Fitting an antibody to a winged helix-turn-helix regulator

A surface crowded with charges poses a chemical problem: a binder must cover its nonpolar patches while giving partners to the polar groups that lose their water. The site on this winged helix-turn-helix transcriptional regulator from Eubacteriales was such a surface, with glutamates and lysines set among leucines and isoleucines on helices, strands and loops. All structures and binding outcomes here were computed rather than measured.

Target sequence: MTQKNDFYDENAELLKALSNPTRLKIICLLSENKCNVVSIETSLGIKQSNISRQLFVLKSAGIVKGEREGNEIFYEIINEKVIRLVNCLEN

Starting antibody Fv: VH: QVQLVQSGAEVKKPGASVKVSCKASGYTSTIFLIHWVRQAPGQRLEWMGWIWMLEGGARYSQKFQDRVTITRDTSTTTAYMELSSLRSEDTAVYYCALLSYRRGLGARSIWGQGTMVTVSS VL: DIVMTQSPDSLAVSLGERATINCKSSQSLLDSSFNVNELAWYQQKPGQPPNLLIYWASTRASGVPDRFSGSGSGTDFTLTISSLQAEDVAVYYCHQYYSPPYTFGGGTKVEIK

Modelled complex:
Amino acid sequence: MTQKNDFYDENAELLKALSNPTRLKIICLLSENKCNVVSIETSLGIKQSNISRQLFVLKSAGIVKGEREGNEIFYEIINEKVIRLVNCLEN
Amino acid sequence: QVQLVQSGAEVKKPGASVKVSCKASGYTSTIFLIHWVRQAPGQRLEWMGWIWMLEGGARYSQKFQDRVTITRDTSTTTAYMELSSLRSEDTAVYYCALLSYRRGLGARSIWGQGTMVTVSS
Amino acid sequence: DIVMTQSPDSLAVSLGERATINCKSSQSLLDSSFNVNELAWYQQKPGQPPNLLIYWASTRASGVPDRFSGSGSGTDFTLTISSLQAEDVAVYYCHQYYSPPYTFGGGTKVEIK
Repeated sequence: MTQKNDFYDENAELLKALSNPTRLKIICLLSENKCNVVSIETSLGIKQSNISRQLFVLKSAGIVKGEREGNEIFYEIINEKVIRLVNCLEN
Repeated sequence: QVQLVQSGAEVKKPGASVKVSCKASGYTSTIFLIHWVRQAPGQRLEWMGWIWMLEGGARYSQKFQDRVTITRDTSTTTAYMELSSLRSEDTAVYYCALLSYRRGLGARSIWGQGTMVTVSS
Repeated sequence: DIVMTQSPDSLAVSLGERATINCKSSQSLLDSSFNVNELAWYQQKPGQPPNLLIYWASTRASGVPDRFSGSGSGTDFTLTISSLQAEDVAVYYCHQYYSPPYTFGGGTKVEIK
């Protein structure tokens, strides 16, 4: 496969991962601040089990990463394109 | 451009509560965080918490968690910070701020003018 | 909590001379995923809110004069004013946005000698 074909396949998978309202809410929040699951739950009013499922999809797509800080895991966006996309959607 | 306008100065007695408002204008959405930061005279800035304006969820500094409540009204795009059980050491200027340091984008640092809260003993 | 320690507490500098302000964090502010430090420098004048000078340790905010520069990484950071002007008399704060609670340094008051 050429680099251009990999580019389109990779970005199509990226966009699929973002095509969900709950995942978009999580991404909008994380674009401003990295958060642990408790903070995501309290900030968005979304149950922890749903957040865990959505974070799994986002991690699998290479959009977010969890980092241990003390006894907590903080999630952050690791793909700069996603930060730019969120900014476009927010105006 | 976004502008943050805060309510006026307050004088309170120990044990009372104060509620400071912060109106955001020039923004067409609620997809942003409002931070609350205070500064006692001659002291450093101290972060109190933030609110996600879209959903209304708030996060608090552990120091203030038992006494502070941060809320918002989406119809007026206004955030509120209420501090209860006031003590003389709560005398400070209280700021609201939109702080954003997104990677790949420029920073946004927009502060309200500050609200002086004086707790007289 | 991440403790931010500034030095010196106050600094007197002649007009046109270099001012150097140090900030040390109690833990690394380096985001390993993007290799950037989540540290900002603020300027505050009496009766005014803070004004952002530097973010990501070394990126100058829009409209900030070239004489302001930031450097450092990990736990040790420096704000430099290469040629002090009269309007630079203020208190300067470092601020970490790496993890909550987001903390500020104790401040450095810069005065004209």

Numbering runs sequentially along each chain. Antibody residues are marked VH or VL, and unmarked residues belong to the target. Each variant was compared with the parent sequence, the best design up to that point.

The first variant, VL Y98N, replaced a tyrosine that lay against E69 and made a backbone hydrogen bond with K34. Predicted affinity was essentially unchanged, and the parent sequence stayed. The asparagine only grazed K34, suggesting that the tyrosine's contacts contributed little.

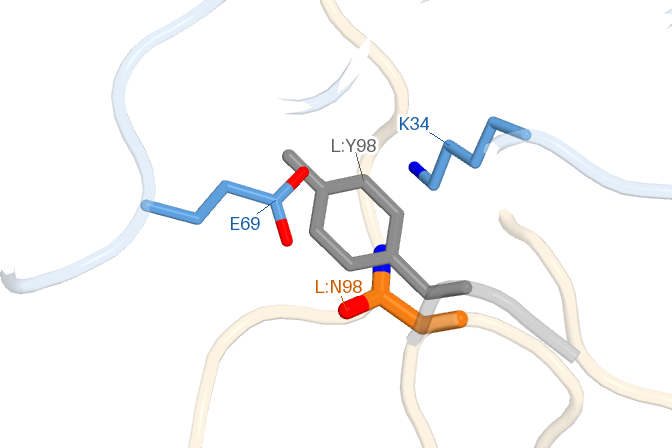
VL Y98N is shown with the old side chain in gray, the new one in orange, and target K34 and E69 in blue. Throughout, dashed lines are the polar contacts of just the one model drawn; the discussion ignores those that don't recur across predictions.

In VL D31M/E38D/P100M, both original acids sat near the like charge of E76, VL E38 also formed a salt bridge with K34, and the proline touched F74. The modelled interaction got stronger, and this became the parent sequence. VL M31 rested against K34 and E67, the shorter VL D38 kept the salt bridge without crowding E76, and VL M100 brushed S39. Relief of charge repulsion was a plausible cause, although no change was tested alone.

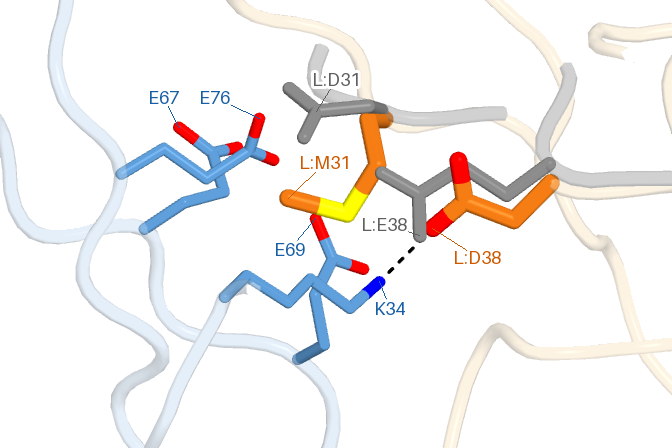
VL D31M and E38D are shown near target K34, E67, E69 and E76, with the old binder laid onto the new pose.

VH W50Q exchanged a tryptophan that by now only skimmed N33, C35, S39 and S43. The modelled interface was about as good as before, and the change was not kept. Glutamine retained a faint contact with N33, so a large ring appeared dispensable here.

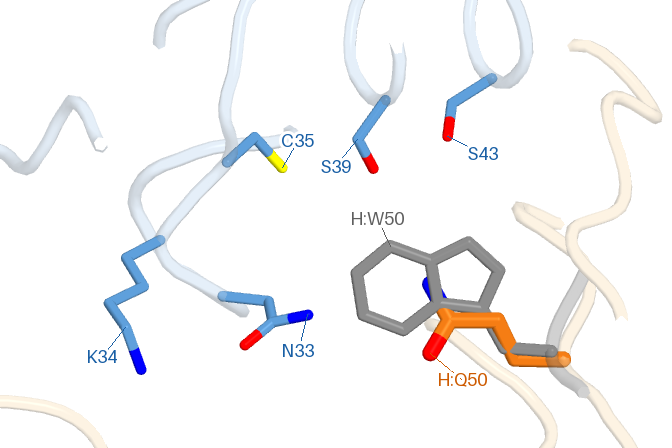
VH W50Q is shown with target N33, K34, C35, S39 and S43.

The next variant combined VH I31L/S100D with VL Y98L. The isoleucine had touched C28 and E90, the serine had hydrogen-bonded to E32, and the tyrosine had met K34 and E69. Predicted affinity fell sharply, and the variant was discarded. No reliable arrangement of the complex emerged. An aspartate facing E32 may have been repelled, but the other changes could not be excluded.

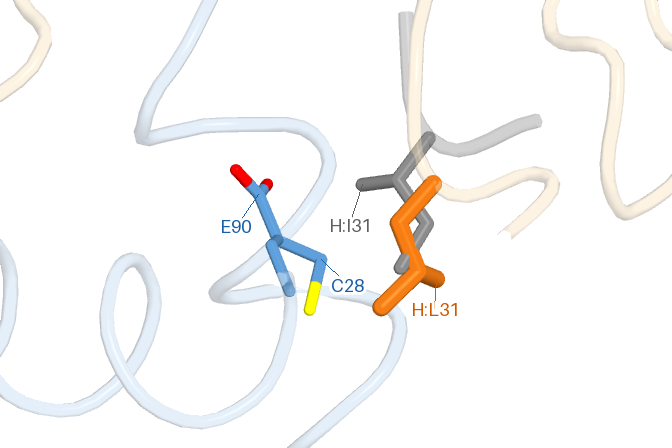
VH I31L is shown with target C28 and E90.

VH Y101F/R103Y altered a tyrosine that grazed E32 and an arginine that paired with E76 and lay against E80. Predicted affinity rose, and both changes entered the parent sequence. VH F101 remained marginal, while VH Y103 kept the E80 contact without the salt bridge. Between them, VH R102 gained contact with S31 and a salt bridge to E32, so better seating of the loop may have outweighed the lost ion pair.

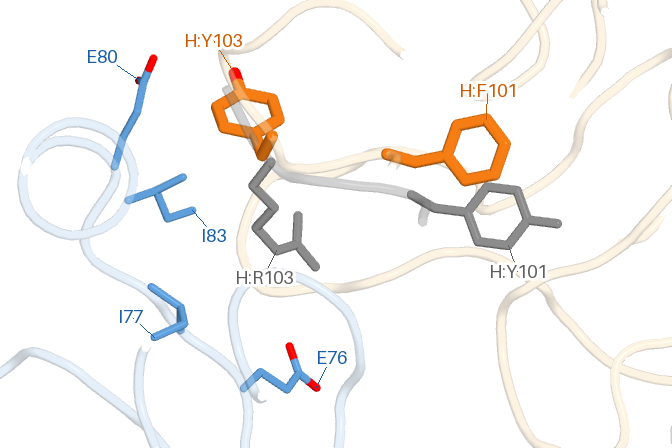
VH R103Y and Y101F are shown with target E76, I77, E80 and I83.

VH L33E was paired with VL Y98I. The leucine had rested on E32, and the tyrosine now hydrogen-bonded to K34 and E69. This variant was expected to be a much weaker binder and was dropped. VL I98 still held K34 through its backbone, but VH E33 put a negative charge beside E32, making repulsion the likelier explanation.

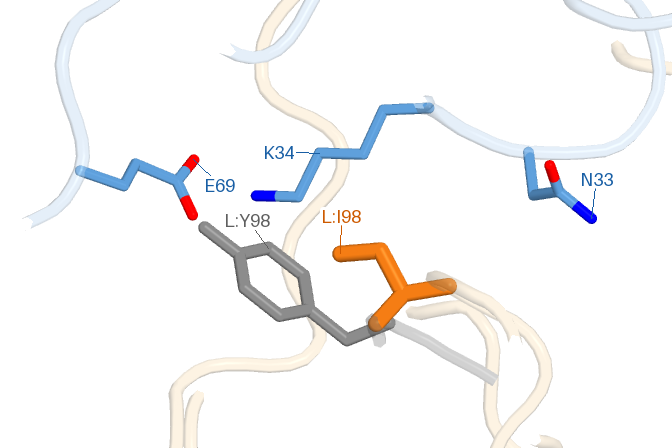
VL Y98I is shown with target N33, K34 and E69.

VH A58G removed a methyl group from a residue in light contact with T42. The modelled interaction held steady, and the parent sequence was retained. Glycine merely skirted T42 and S43, as suited a peripheral position.

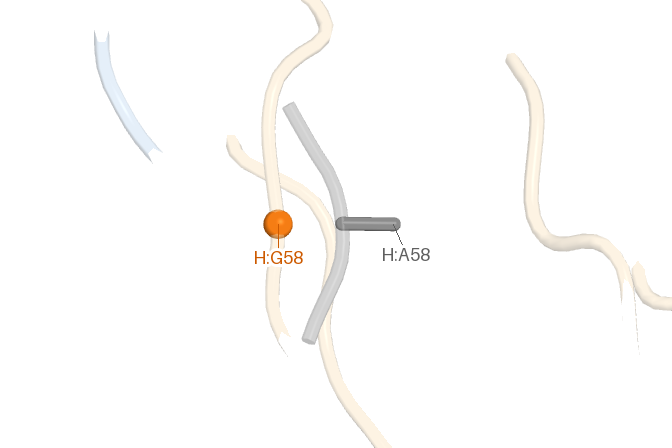
VH A58G is shown with no target residue close enough to be drawn.

In VH G104Y with VL Y102R, the glycine had just reached E80 and the tyrosine had hydrogen-bonded to N33. The modelled interface deteriorated, so neither change was kept. The arginine preserved the N33 bond, and the new tyrosine lay against E80 and I83. However, VH Y103 lost E80 and VH R102 lost I83, suggesting that the added ring displaced its neighbours.

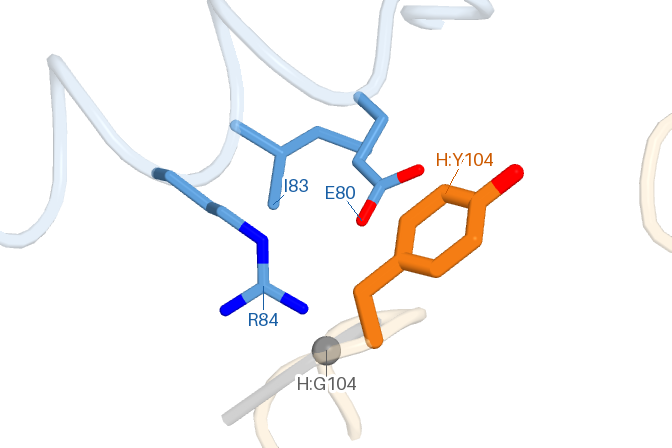
VH G104Y is shown with target E80, I83 and R84.

VH Y103N shrank the side chain that lay along E80. Predicted affinity fell, and the tyrosine stayed. Asparagine hydrogen-bonded to the backbone of I77 and touched I83, but the E80 contact disappeared, as did the distant salt bridge between VH E55 and K25. A larger side chain here probably helped to position the whole antibody.

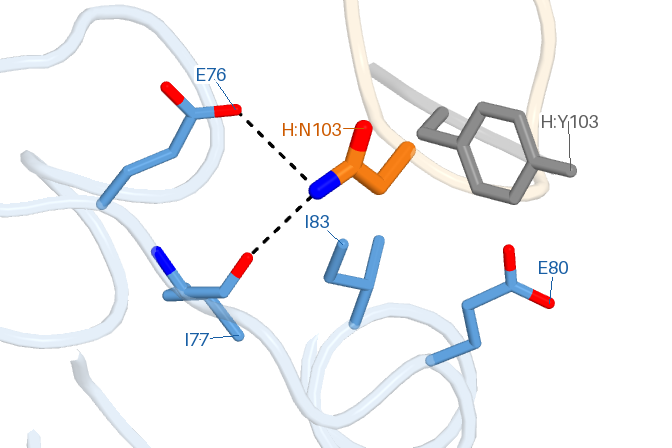
VH Y103N is shown with target E76, I77, E80 and I83.

VL S32W/F34D replaced a serine bonded to K65 and E67 and a phenylalanine nestled among I77, I78, E80 and I83. The modelled interaction got much weaker, and the variant was set aside. Tryptophan still engaged K65 and E67, whereas aspartate made no lasting contact. The likely cost was exchanging a ring that covered nonpolar surface for a charge that favors water.

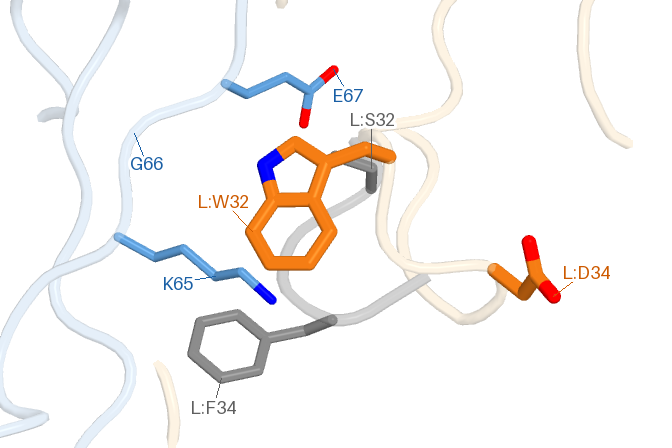
VL F34D and S32W are shown with target K65, G66 and E67, with the old binder laid onto the new pose.

VH R102Y came together with VL S99F. The arginine had touched S31 and I83 and formed salt bridges with E32 and E90, while the serine only brushed K34. Predicted affinity dropped steeply, leaving the parent sequence in place. Tyrosine reached the same residues but offered the glutamates only neutral hydrogen bonds, and VL F99 met E69 and F74. Lost charge pairing probably mattered, though the added phenylalanine may also have contributed.

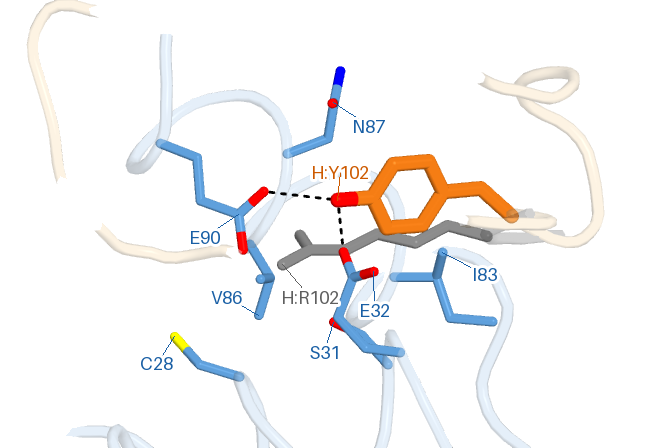
VH R102Y is shown with target C28, S31, E32, I83, V86, N87 and E90.

VH E55W with VL S33M changed a glutamate that paired with K25 and touched L44, and a serine that hydrogen-bonded to E76 and the backbone of I77. The result was expected to be a far weaker binder and was not pursued. Its placement on the target was too uncertain to interpret. Neither bulky replacement could have reproduced the original side chain's polar bonds, which may explain the loss.

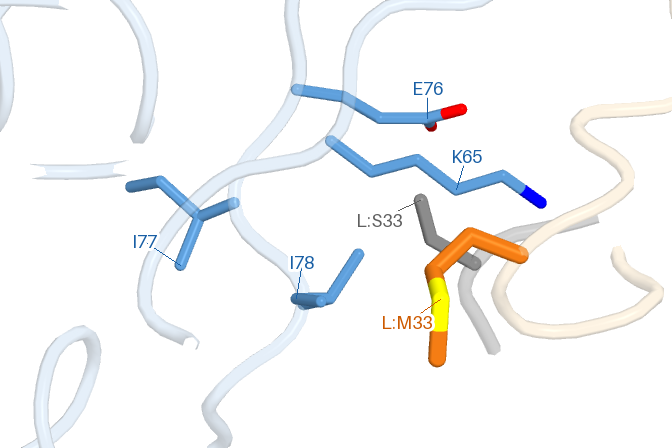
VL S33M is shown with target K65, E76, I77 and I78.

VH E55V/R102A removed the side chains that formed salt bridges with K25, E32 and E90. The modelled interface deteriorated severely, and both changes were abandoned. Again no dependable complex was obtained. This was consistent with the charges acting as anchors, but did not separate their contributions.

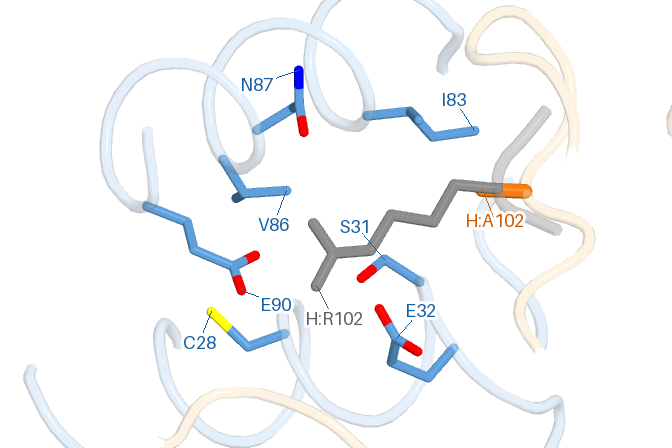
VH R102A is shown with target C28, S31, E32, I83, V86, N87 and E90.

VH S100G/L105V was combined with VL S32R. The VH serine had bonded to E32, the leucine had touched N87, and the VL serine had bonded to K65 and E67. A large fall in predicted affinity followed, and the parent sequence stood. Valine reached I83, R84 and N87, but glycine and arginine made no persistent contacts, and VH R102 lost its salt bridge to E32. The serines may have helped hold their loops against the target.

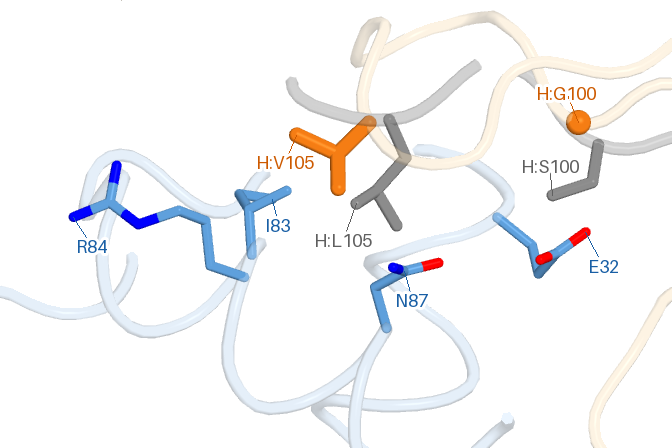
VH L105V and S100G are shown with target E32, I83, R84 and N87.

VH L54A shortened a leucine that had no stable contact with the target. The modelled interaction got stronger, and the change was adopted. Alanine made no stable contact either, and the only shift was in how VL Y98 met K34. The contacts did not explain the gain.

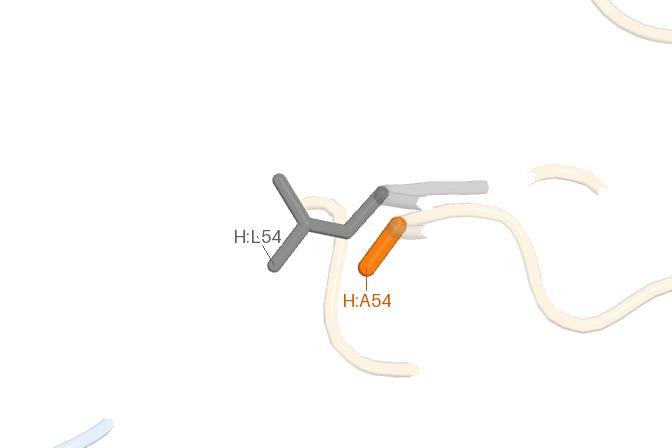
VH L54A is shown with no target residue close enough to be drawn.

That variant was the best overall, carrying VH L54A/Y101F/R103Y and VL D31M/E38D/P100M. Its interface was modelled with confidence, and it was expected to be a much stronger binder than the starting antibody.

Final sequence: VH: QVQLVQSGAEVKKPGASVKVSCKASGYTSTIFLIHWVRQAPGQRLEWMGWIWMAEGGARYSQKFQDRVTITRDTSTTTAYMELSSLRSEDTAVYYCALLSFRYGLGARSIWGQGTMVTVSS VL: DIVMTQSPDSLAVSLGERATINCKSSQSLLMSSFNVNDLAWYQQKPGQPPNLLIYWASTRASGVPDRFSGSGSGTDFTLTISSLQAEDVAVYYCHQYYSMPYTFGGGTKVEIK

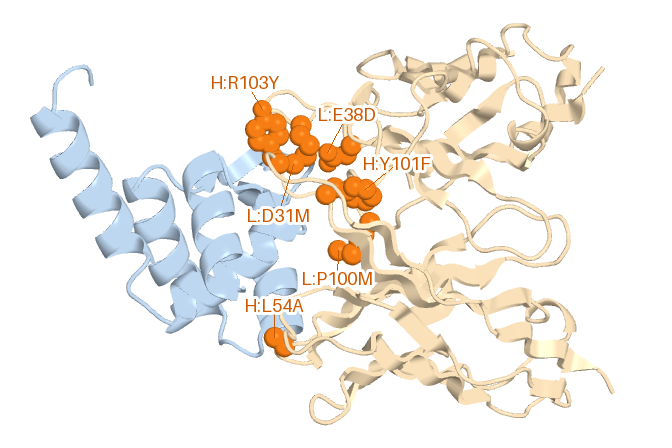
The final complex is shown with the target in pale blue, the binder in pale orange, and side chains that differ from the start as orange spheres.

Taken together, the predictions favored matched charges beside well-placed rings, although much of the evidence came from combined changes. The preferred design had arginine at VH 102 spanning E32 and E90, glutamate at VH 55 facing K25, and small hydrogen-bonding serines at VH 100, VL 32 and VL 33. Phenylalanine at VL 34 covered I77, I78 and I83, tyrosine at VH 103 lay along E80, and VH I31 and VH W52 covered the helix around C28. An uncharged residue at VL 31, a short acid at VL 38 and alanine at VH 54 were also favored, while VH 50, VH 58 and VL 98 each tolerated a smaller side chain. The predictions argued against acids near E32 or E76, a charge in place of the VL 34 ring, bulk at VH 104, and giving up the salt bridges to K25, E32 and E90.